The starting design was an antibody Fv directed at a BolA-like protein from an oomycete.

Target: MNVVTPAQLEAKIRQEIGAALVEAVELSDGCGSKFSLVVVHEGFEGQSLLERQRRVNDCLKEEMKQIHALQMKTWTPLQYKQKTQKKMPSSDTSELSREQ

Starting design: VH: QVQLVQSGAEVKKPGSSVKVSCKASGYTFTHYLIHWVRQAPGQGLEWIGVIDPQEDITAYNQKFKGRATITADKSTSTAYMELSSLRSEDTAVYYCARLVPNKKNPNVILGVWGQGTLVTVSS VL: QIQLTQSPSSLSASVGDRVTITCSASSSISYLYWYQQKPGKAPKAWIYKTSNLESGVPSRFSGSGSGTDYTLTISSLQPEDFATYYCQQRSDTYYTFGGGTKVEIK

Here is the predicted structure of the unmutated complex.
Amino acid sequence: MNVVTPAQLEAKIRQEIGAALVEAVELSDGCGSKFSLVVVHEGFEGQSLLERQRRVNDCLKEEMKQIHALQMKTWTPLQYKQKTQKKMPSSDTSELSREQ
Amino acid sequence: QVQLVQSGAEVKKPGSSVKVSCKASGYTFTHYLIHWVRQAPGQGLEWIGVIDPQEDITAYNQKFKGRATITADKSTSTAYMELSSLRSEDTAVYYCARLVPNKKNPNVILGVWGQGTLVTVSS
Amino acid sequence: QIQLTQSPSSLSASVGDRVTITCSASSSISYLYWYQQKPGKAPKAWIYKTSNLESGVPSRFSGSGSGTDYTLTISSLQPEDFATYYCQQRSDTYYTFGGGTKVEIK
């Protein structure tokens, strides 16, 4: 039985969605059942919150078999800056998060 | 069909302000950012700033920070750009623009443009 | 902040000529975007992500480049290609445009 990890979630989201920033935090003491996600992606523009969440859930379809609770924030880069007062990582955010 | 329709041409005196409107139709207004870009006669394109109409958050080119104010009215699907303390070098065509529909991540090209609003600043 | 320098600022060429426009970035970028603008009209999205043509753009247009140096090429110039071409990139949330290259038909 493979325990889902934050790094596994981050890698899969970056690869399949091409997000500029992905941060996953485990909330379940290493059991792999509860997580908090922040996903920052330019491609969320033009999508409702529900559509964004559906994209992430579809990406994580196999991992969701083990996850009991998943909190997620699905932001555009502009939303990320306003809500966190942080700049996007690196001036090349669009390059590193997309093409695999 | 997706459209951005802007208010008409304006003639202004130095030191005054102008407010240009951009009415959106054919899509869900709150789902796309609205960008403002200007072009002085015979010159290139210059980015002014952007608004997220869903959450009413803005970002500005530092050149215009303090003079430009971008707002949005969700009830009328209309964005506004106001430029204060006008000078002759602010004479330009002002455009609102939106990204093309998201084809592939990331596509940041501005594919939907308003028709432009000529603002002339003269004494 | 990244600056884009287009070269040349203008050119004249004959129908059928191969035309190359360059756009140089002050530091490395991932992708470059191109717009076509005709007099009295708003810009049109033309080339996205360095090399991909927007819908309806003729195949005589191509884009290439990486790092700091990018080009737009017209393989055989046509009368309808008279326009000004602008390059663009986005760093963080801020858009940057090149100064434009005006293409005139002799």

Numbering is sequential along each chain; H: and L: mark the binder's heavy and light chains, and unprefixed residues belong to the target. The binder's CDR-H1 lay against the loop from Glu45 to Ser48, with CDR-H3 alongside at Gly43 and Glu45. CDR-H2 and CDR-L3 met the helix bearing Leu78 to Lys83, and L:Arg90 paired with Glu42. All structures and outcomes here were computed, not measured in a laboratory.

## Step 1: H:Tyr32 and H:Asp52

The starting design, as first incumbent, received H:p.Tyr32His and H:p.Asp52Asn. The tyrosine had rested on Gly46, and the aspartate had hydrogen-bonded to Gln79. When it came to this pair, predicted binding got much worse. No reliable pose emerged, so the smaller ring, the lost charge or both could have been responsible.

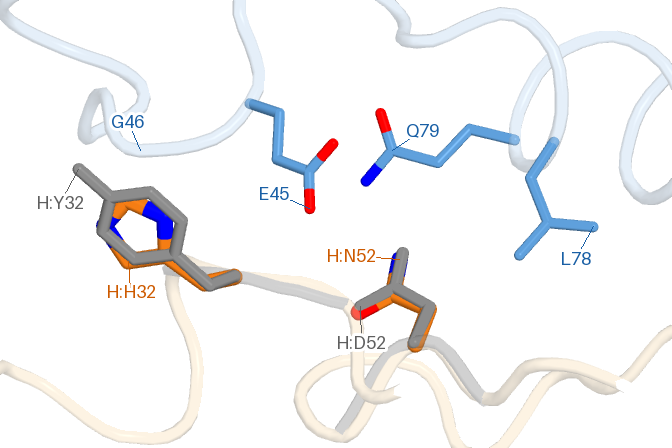
H:p.Asp52Asn and H:p.Tyr32His overlaid on the incumbent's pose, with old side chains gray, new ones orange, and target Glu45, Gly46, Leu78 and Gln79 blue. Each close-up shows one of several predicted models, with close polar atoms joined by dashes; the description keeps to bonds found in a majority of the models.

## Step 2: H:Asn105 and L:Thr93

H:p.Asn105Gln changed a residue without lasting contacts, while L:p.Thr93Phe replaced one that touched Leu78 and hydrogen-bonded to Lys81. The variant showed poorer predicted binding and could not be placed confidently. Phenylalanine may have been too bulky beside the helix.

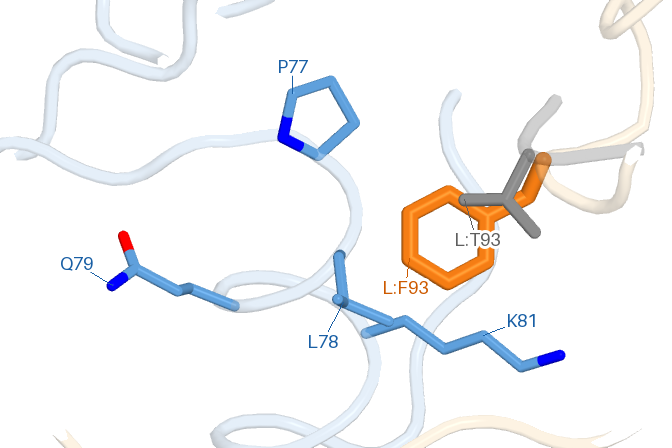
L:p.Thr93Phe beside Pro77, Leu78, Gln79 and Lys81.

## Step 3: H:His31 and H:Val50

H:p.His31Tyr was combined with H:p.Val50Ile. The histidine had lain against Gly46 and Ser48, bonding backbone to backbone with Gly46; the valine had grazed Leu78. Modelled engagement of the target waned sharply, leaving no dependable pose. Both replacements added bulk, perhaps more than the site could accommodate.

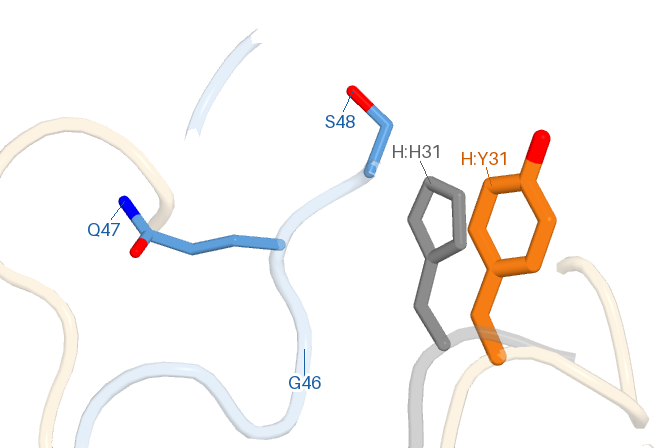
H:p.His31Tyr beside Gly46, Gln47 and Ser48.

## Step 4: H:Asn105 and L:Tyr31

H:p.Asn105Tyr and L:p.Tyr31Asp altered the periphery, where the asparagine had no regular partner and the tyrosine brushed Arg98. With these, the binder was predicted to grip far worse. Its placement was uncertain, and the sparse original contacts did not explain the loss.

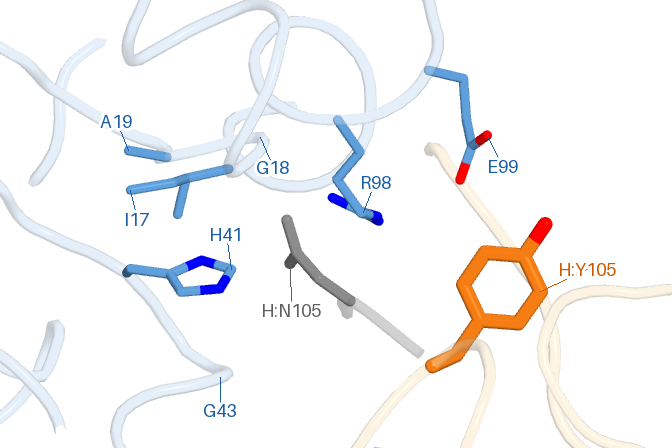
H:p.Asn105Tyr overlaid on the incumbent's pose near Ile17, His41, Gly43 and Arg98.

## Step 5: H:Leu33 and H:Pro106

H:p.Leu33Phe came with H:p.Pro106Val. The leucine had nestled against Glu45 and Leu78, its backbone hydrogen-bonded to Glu45; the proline had no consistent contact. The computed binding verdict was much worse, without a trustworthy pose. A rigid ring may have fitted poorly where leucine spanned the target's loop and helix.

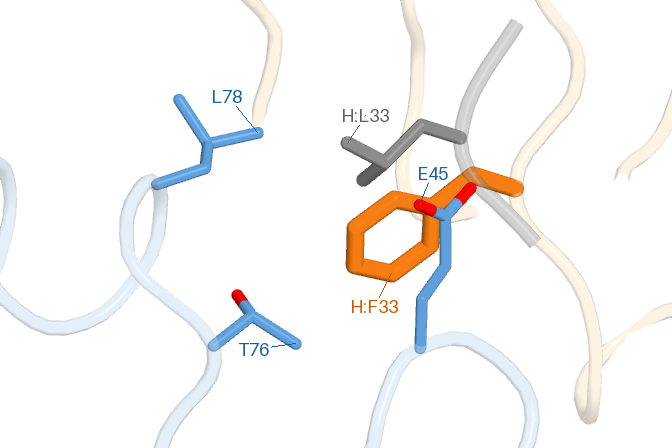
H:p.Leu33Phe among Glu45, Thr76 and Leu78.

## Step 6: L:Ser28 and L:Asp92

L:p.Ser28Gly removed a side chain that skimmed the target's Asp92, and L:p.Asp92Thr removed a salt-bridge partner of Lys81. For these replacements, expected binding got worse. No clear pose resulted, but losing the negative charge opposite the lysine was a plausible cause.

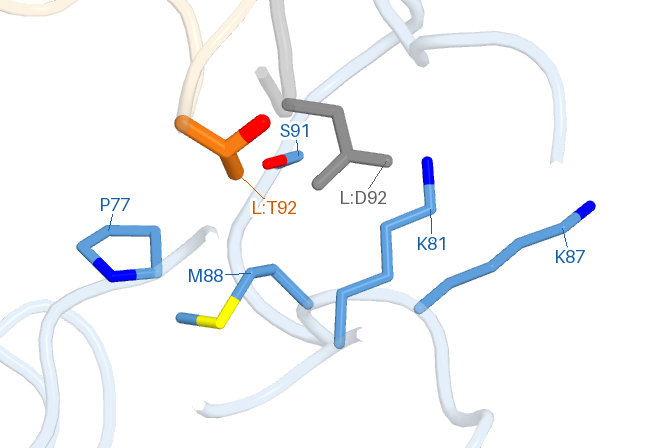
L:p.Asp92Thr near Lys81, Lys87 and Met88.

## Step 7: H:Pro106 and L:Thr93

H:p.Pro106Lys changed the unengaged CDR-H3 proline, while L:p.Thr93Val exchanged a hydroxyl for a methyl on the residue touching Leu78 and bonded to Lys81. The variant showed better predicted binding and became the incumbent.

In a shifted pose, L:Val93 sat against Pro77, Leu78 and Lys81, L:Asp92 gained a hydrogen bond to the Met88 backbone, and H:Lys106 merely brushed Gln100. A small nonpolar side chain probably suited this helical patch, although neither replacement was tested alone.

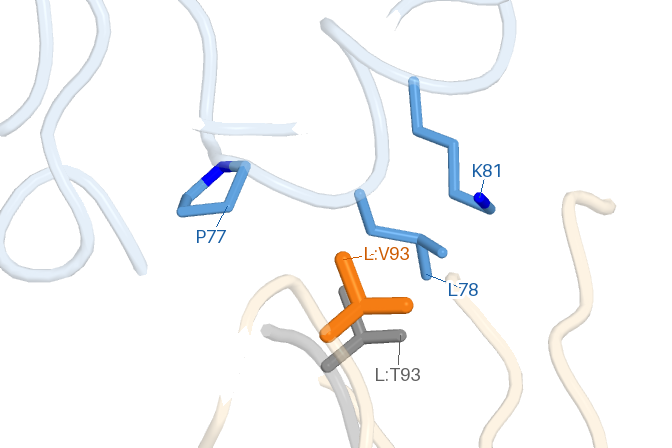
L:p.Thr93Val beside Pro77, Leu78 and Lys81.

## Step 8: H:His31 and L:Val93

H:p.His31Ala trimmed the side chain lying on Gly46 and Ser48, and L:p.Val93Glu put a charge where valine met Pro77, Leu78 and Lys81. Predicted engagement waned greatly, and the pose became uncertain. Losing the ring may have cost packing, and a carboxylate may have been unwelcome among nonpolar groups despite the nearby lysine.

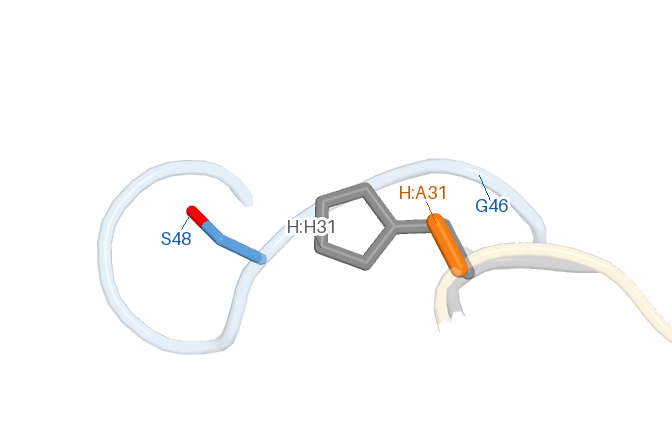
H:p.His31Ala beside Gly46 and Ser48.

## Step 9: L:Tyr31 and L:Asp92

L:p.Tyr31Asp was paired with L:p.Asp92Gly. The tyrosine had leaned on Ser94, while the aspartate held Lys81 and the Met88 backbone. With both changes, the binder was expected to grip far worse. L:Asp31 found no stable partner, and L:Gly92 only grazed Pro77 and Met88. As in step 6, the missing salt bridge probably mattered, though L:Asp31 had also featured in step 4's loss.

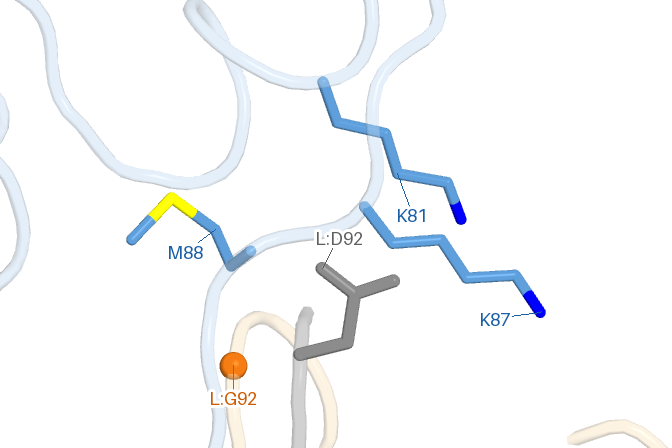
L:p.Asp92Gly near Lys81, Lys87 and Met88.

## Step 10: H:His31 and H:Lys106

H:p.His31Ser shortened the residue on Gly46 and Ser48, and H:p.Lys106Tyr replaced one that scarcely reached Gln100. The predicted binding verdict was much worse.

H:Ser31 kept its Gly46 contacts but lost Ser48. H:Tyr106 bonded to the Ile17 backbone and met His41, Gly43 and Arg55, yet the pose shifted, parting H:Asn102 from the Glu45 backbone and H:Val108 from Glu42. The new contacts apparently did not repay those lost.

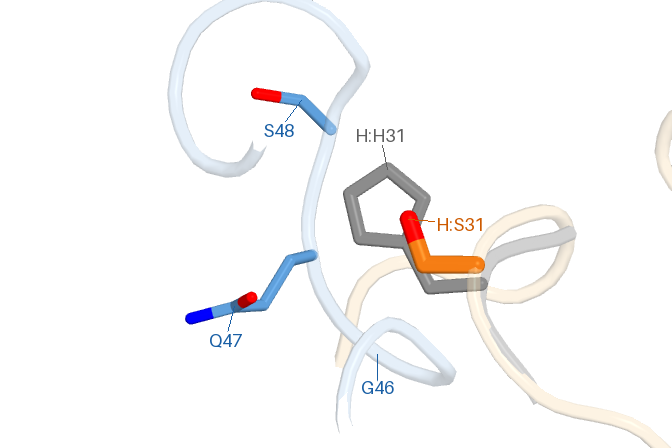
H:p.His31Ser beside Gly46, Gln47 and Ser48.

## Step 11: H:Tyr32 and H:Leu33

H:p.Tyr32Asn and H:p.Leu33Tyr changed neighbours, the first covering Glu45 and Gly46, the second spanning Glu45 and Leu78. When it came to this variant, modelled binding got far worse, with no settled pose. Echoing step 5, an aromatic ring at H:33 may have crowded the site, while asparagine offered less surface than tyrosine.

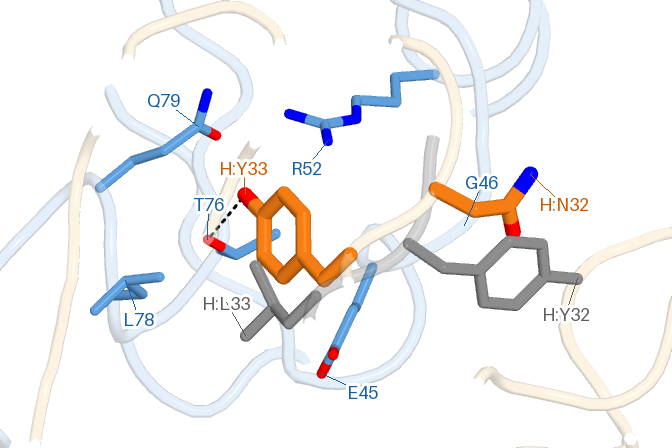
H:p.Leu33Tyr and H:p.Tyr32Asn near Glu45, Gly46, Thr76 and Leu78.

## Step 12: H:Leu33 and H:Asn102

H:p.Leu33Asp and H:p.Asn102Asp introduced two acids. The leucine had touched Glu45 and Leu78, and the asparagine had hydrogen-bonded to the backbones of Gly43 and Glu45. The variant showed much poorer predicted binding and lacked a reliable pose. Repulsion from Glu45 was a likely contributor; aspartate also lacks leucine's nonpolar surface and asparagine's side-chain hydrogen-bond donor.

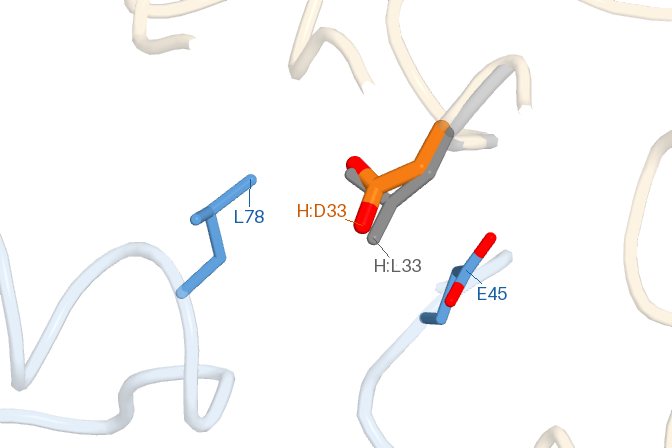
H:p.Leu33Asp overlaid on the incumbent's pose beside Glu45 and Leu78.

## Step 13: H:Ile57 and H:Leu99

H:p.Ile57Leu reshaped a side chain resting on Leu78, Gln79 and Gln82, and H:p.Leu99Pro replaced one against Glu45. Computed engagement waned steeply, and the binder could not be positioned with confidence. Proline, which restricts the backbone, may have distorted the base of CDR-H3.

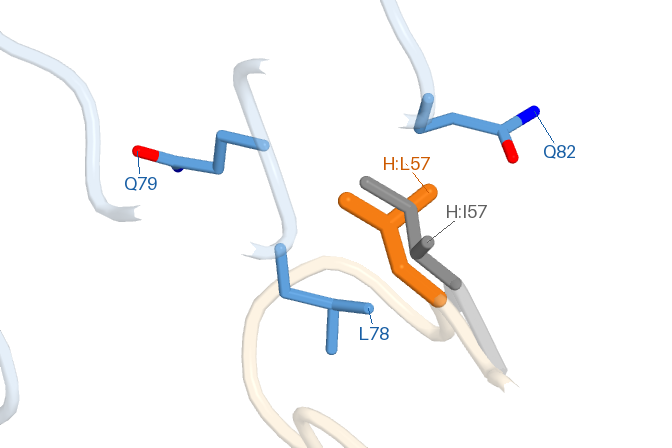
H:p.Ile57Leu beside Leu78, Gln79 and Gln82.

## Step 14: H:Tyr32 and H:Asp52

H:p.Tyr32Gln removed the ring over Glu45 and Gly46, while H:p.Asp52Leu replaced an acid by then only lightly touching Leu78 and Gln79. With this pair, the binder was predicted to grip much worse, and no convincing pose appeared. All three variants lacking H:Tyr32 fared badly, suggesting that its ring mattered, though each carried a second replacement.

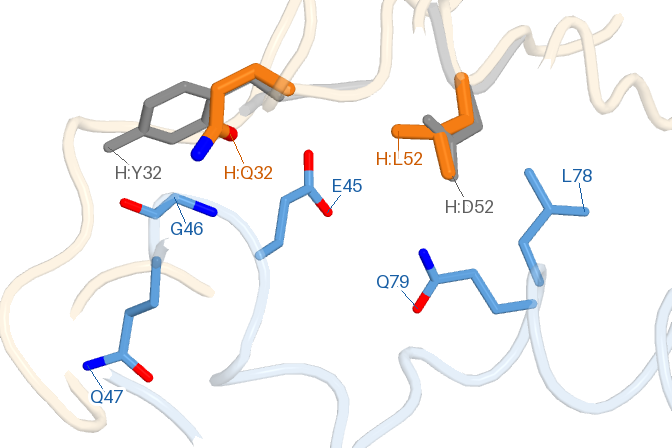
H:p.Tyr32Gln and H:p.Asp52Leu overlaid on the incumbent's pose near Glu45, Gly46, Leu78 and Gln79.

## Step 15: H:Ile57 and H:Leu99

H:p.Ile57Leu, at the contact with Leu78, Gln79 and Gln82, was this time joined by H:p.Leu99Lys, at the contact with Glu45. The predicted binding verdict was an improvement, making this variant the incumbent.

H:Lys99 stayed against Glu45 and formed a salt bridge with Glu42. H:Leu57 let go of Leu78, which H:Val50 took up; the H:Thr58 backbone bonded to Gln82, and L:Asp92 settled against Lys81. Only H:99 differed from step 13, so lysine was clearly favored over proline, plausibly because it complemented the acidic patch without constraining the backbone.

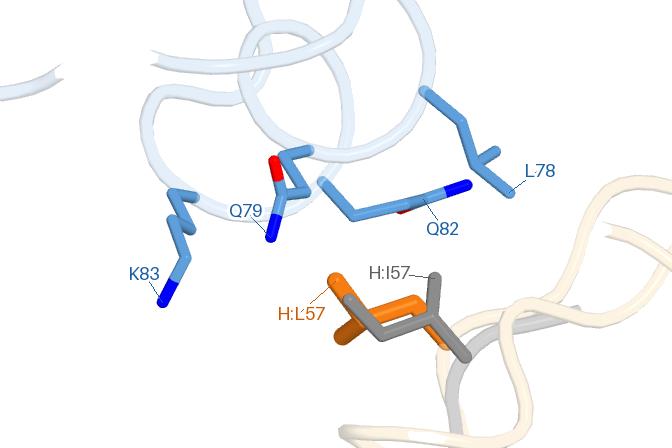
H:p.Ile57Leu beside Leu78, Gln79, Gln82 and Lys83.

## Step 16: H:Asn105 and L:Arg90

H:p.Asn105Gly removed a faint contact with Leu96, and L:p.Arg90Thr removed salt bridges to the target's Glu42 and Asp92. For this pair, predicted binding stayed about where it was, and the incumbent was kept. Neither new residue held the target, but H:Lys104 reached Gln100 and H:Asn107 bonded to the Glu45 backbone, perhaps compensating.

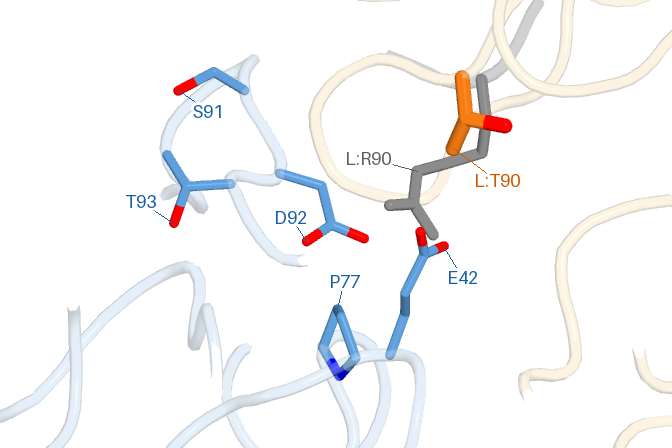
L:p.Arg90Thr near the target's Glu42, Pro77 and Asp92.

## Step 17: H:Lys106 and L:Tyr31

H:p.Lys106Pro restored proline where lysine had no lasting contact, and L:p.Tyr31Gln replaced a ring then lying on the target's Asp92. Modelled engagement intensified, and the variant became the incumbent.

The pose shifted, bringing H:Pro106 against His41, Glu42 and Gly43. L:Gln31 only skimmed target Asp92, but L:Ser30 settled onto it, and L:Tyr94 hydrogen-bonded to Lys81. Proline may have steadied the loop, but having made no such contacts at the start, it evidently depended on its surroundings.

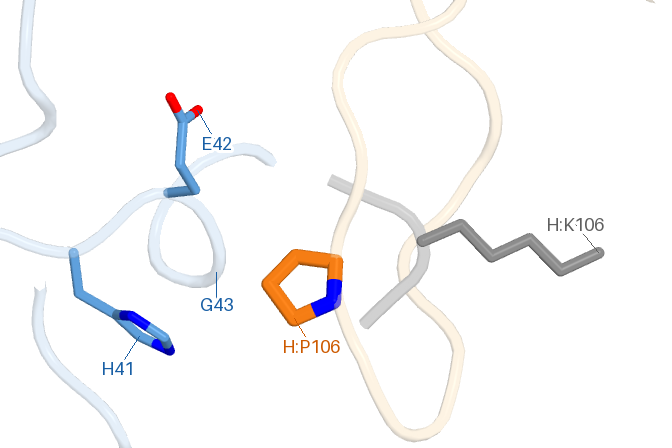
H:p.Lys106Pro beside His41, Glu42 and Gly43.

## Step 18: H:Asn102 and L:Tyr94

H:p.Asn102Pro replaced the amide bonded to the Gly43 and Glu45 backbones, and L:p.Tyr94Ser shortened a residue that touched and hydrogen-bonded to Lys81. The variant showed poorer predicted binding. Neither new residue kept a regular contact. H:Leu57 gained Leu78, but H:His31 lost Gln47 and L:Asp92 its packing against Lys81. The forfeited hydrogen bonds probably contributed.

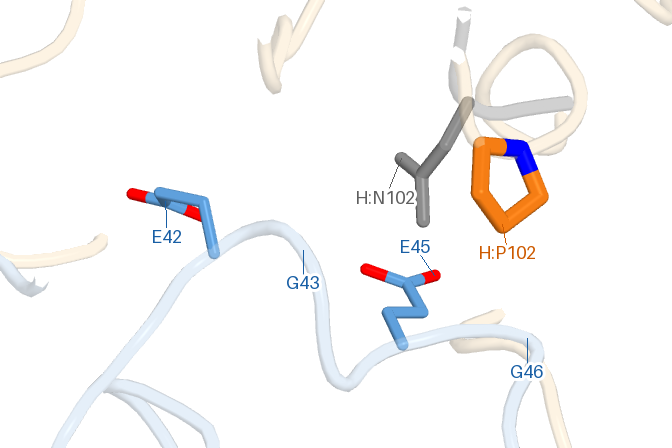
H:p.Asn102Pro near Glu42, Gly43, Glu45 and Gly46.

## The resulting design

The step 17 variant ranked highest, with predicted binding far better than the start's and a confidently modelled interface. Its net replacements were H:p.Ile57Leu, H:p.Leu99Lys, L:p.Tyr31Gln and L:p.Thr93Val.

Final design: VH: QVQLVQSGAEVKKPGSSVKVSCKASGYTFTHYLIHWVRQAPGQGLEWIGVIDPQEDLTAYNQKFKGRATITADKSTSTAYMELSSLRSEDTAVYYCARKVPNKKNPNVILGVWGQGTLVTVSS VL: QIQLTQSPSSLSASVGDRVTITCSASSSISQLYWYQQKPGKAPKAWIYKTSNLESGVPSRFSGSGSGTDYTLTISSLQPEDFATYYCQQRSDVYYTFGGGTKVEIK

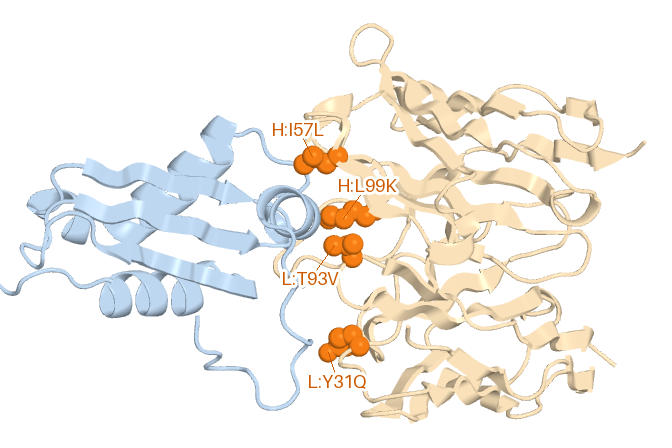
The whole final complex, with the target pale blue, the binder pale orange, and side chains differing from the start as orange spheres.

Because replacements came in pairs, most preferences for single positions remained inferences. Along the target's His41 to Ser48 stretch, the predictions favored histidine at H:31, tyrosine at H:32, and a leucine at H:33 reaching across to Leu78. They also favored lysine at H:99 near the glutamates, a hydrogen-bonding amide at H:102 and, in the final pose, proline at H:106. Along the Pro77 to Lys83 helix, they favored aliphatic side chains at H:50 and H:57, a compact nonpolar one at L:93, and an acid at L:92 with tyrosine at L:94 to hold Lys81. H:Glu55, never varied, paired with Lys83.

The predictions disfavored aromatic or acidic residues at H:33, loss of the original CDR-H1 rings, proline at H:99 or H:102, bulk or negative charge at L:93, and removal of the L:92 acid. Not every salt bridge appeared essential, since those of L:Arg90 were given up at no evident net cost. Above all, the predictions favored holding the Glu45 loop and the Leu78 helix together.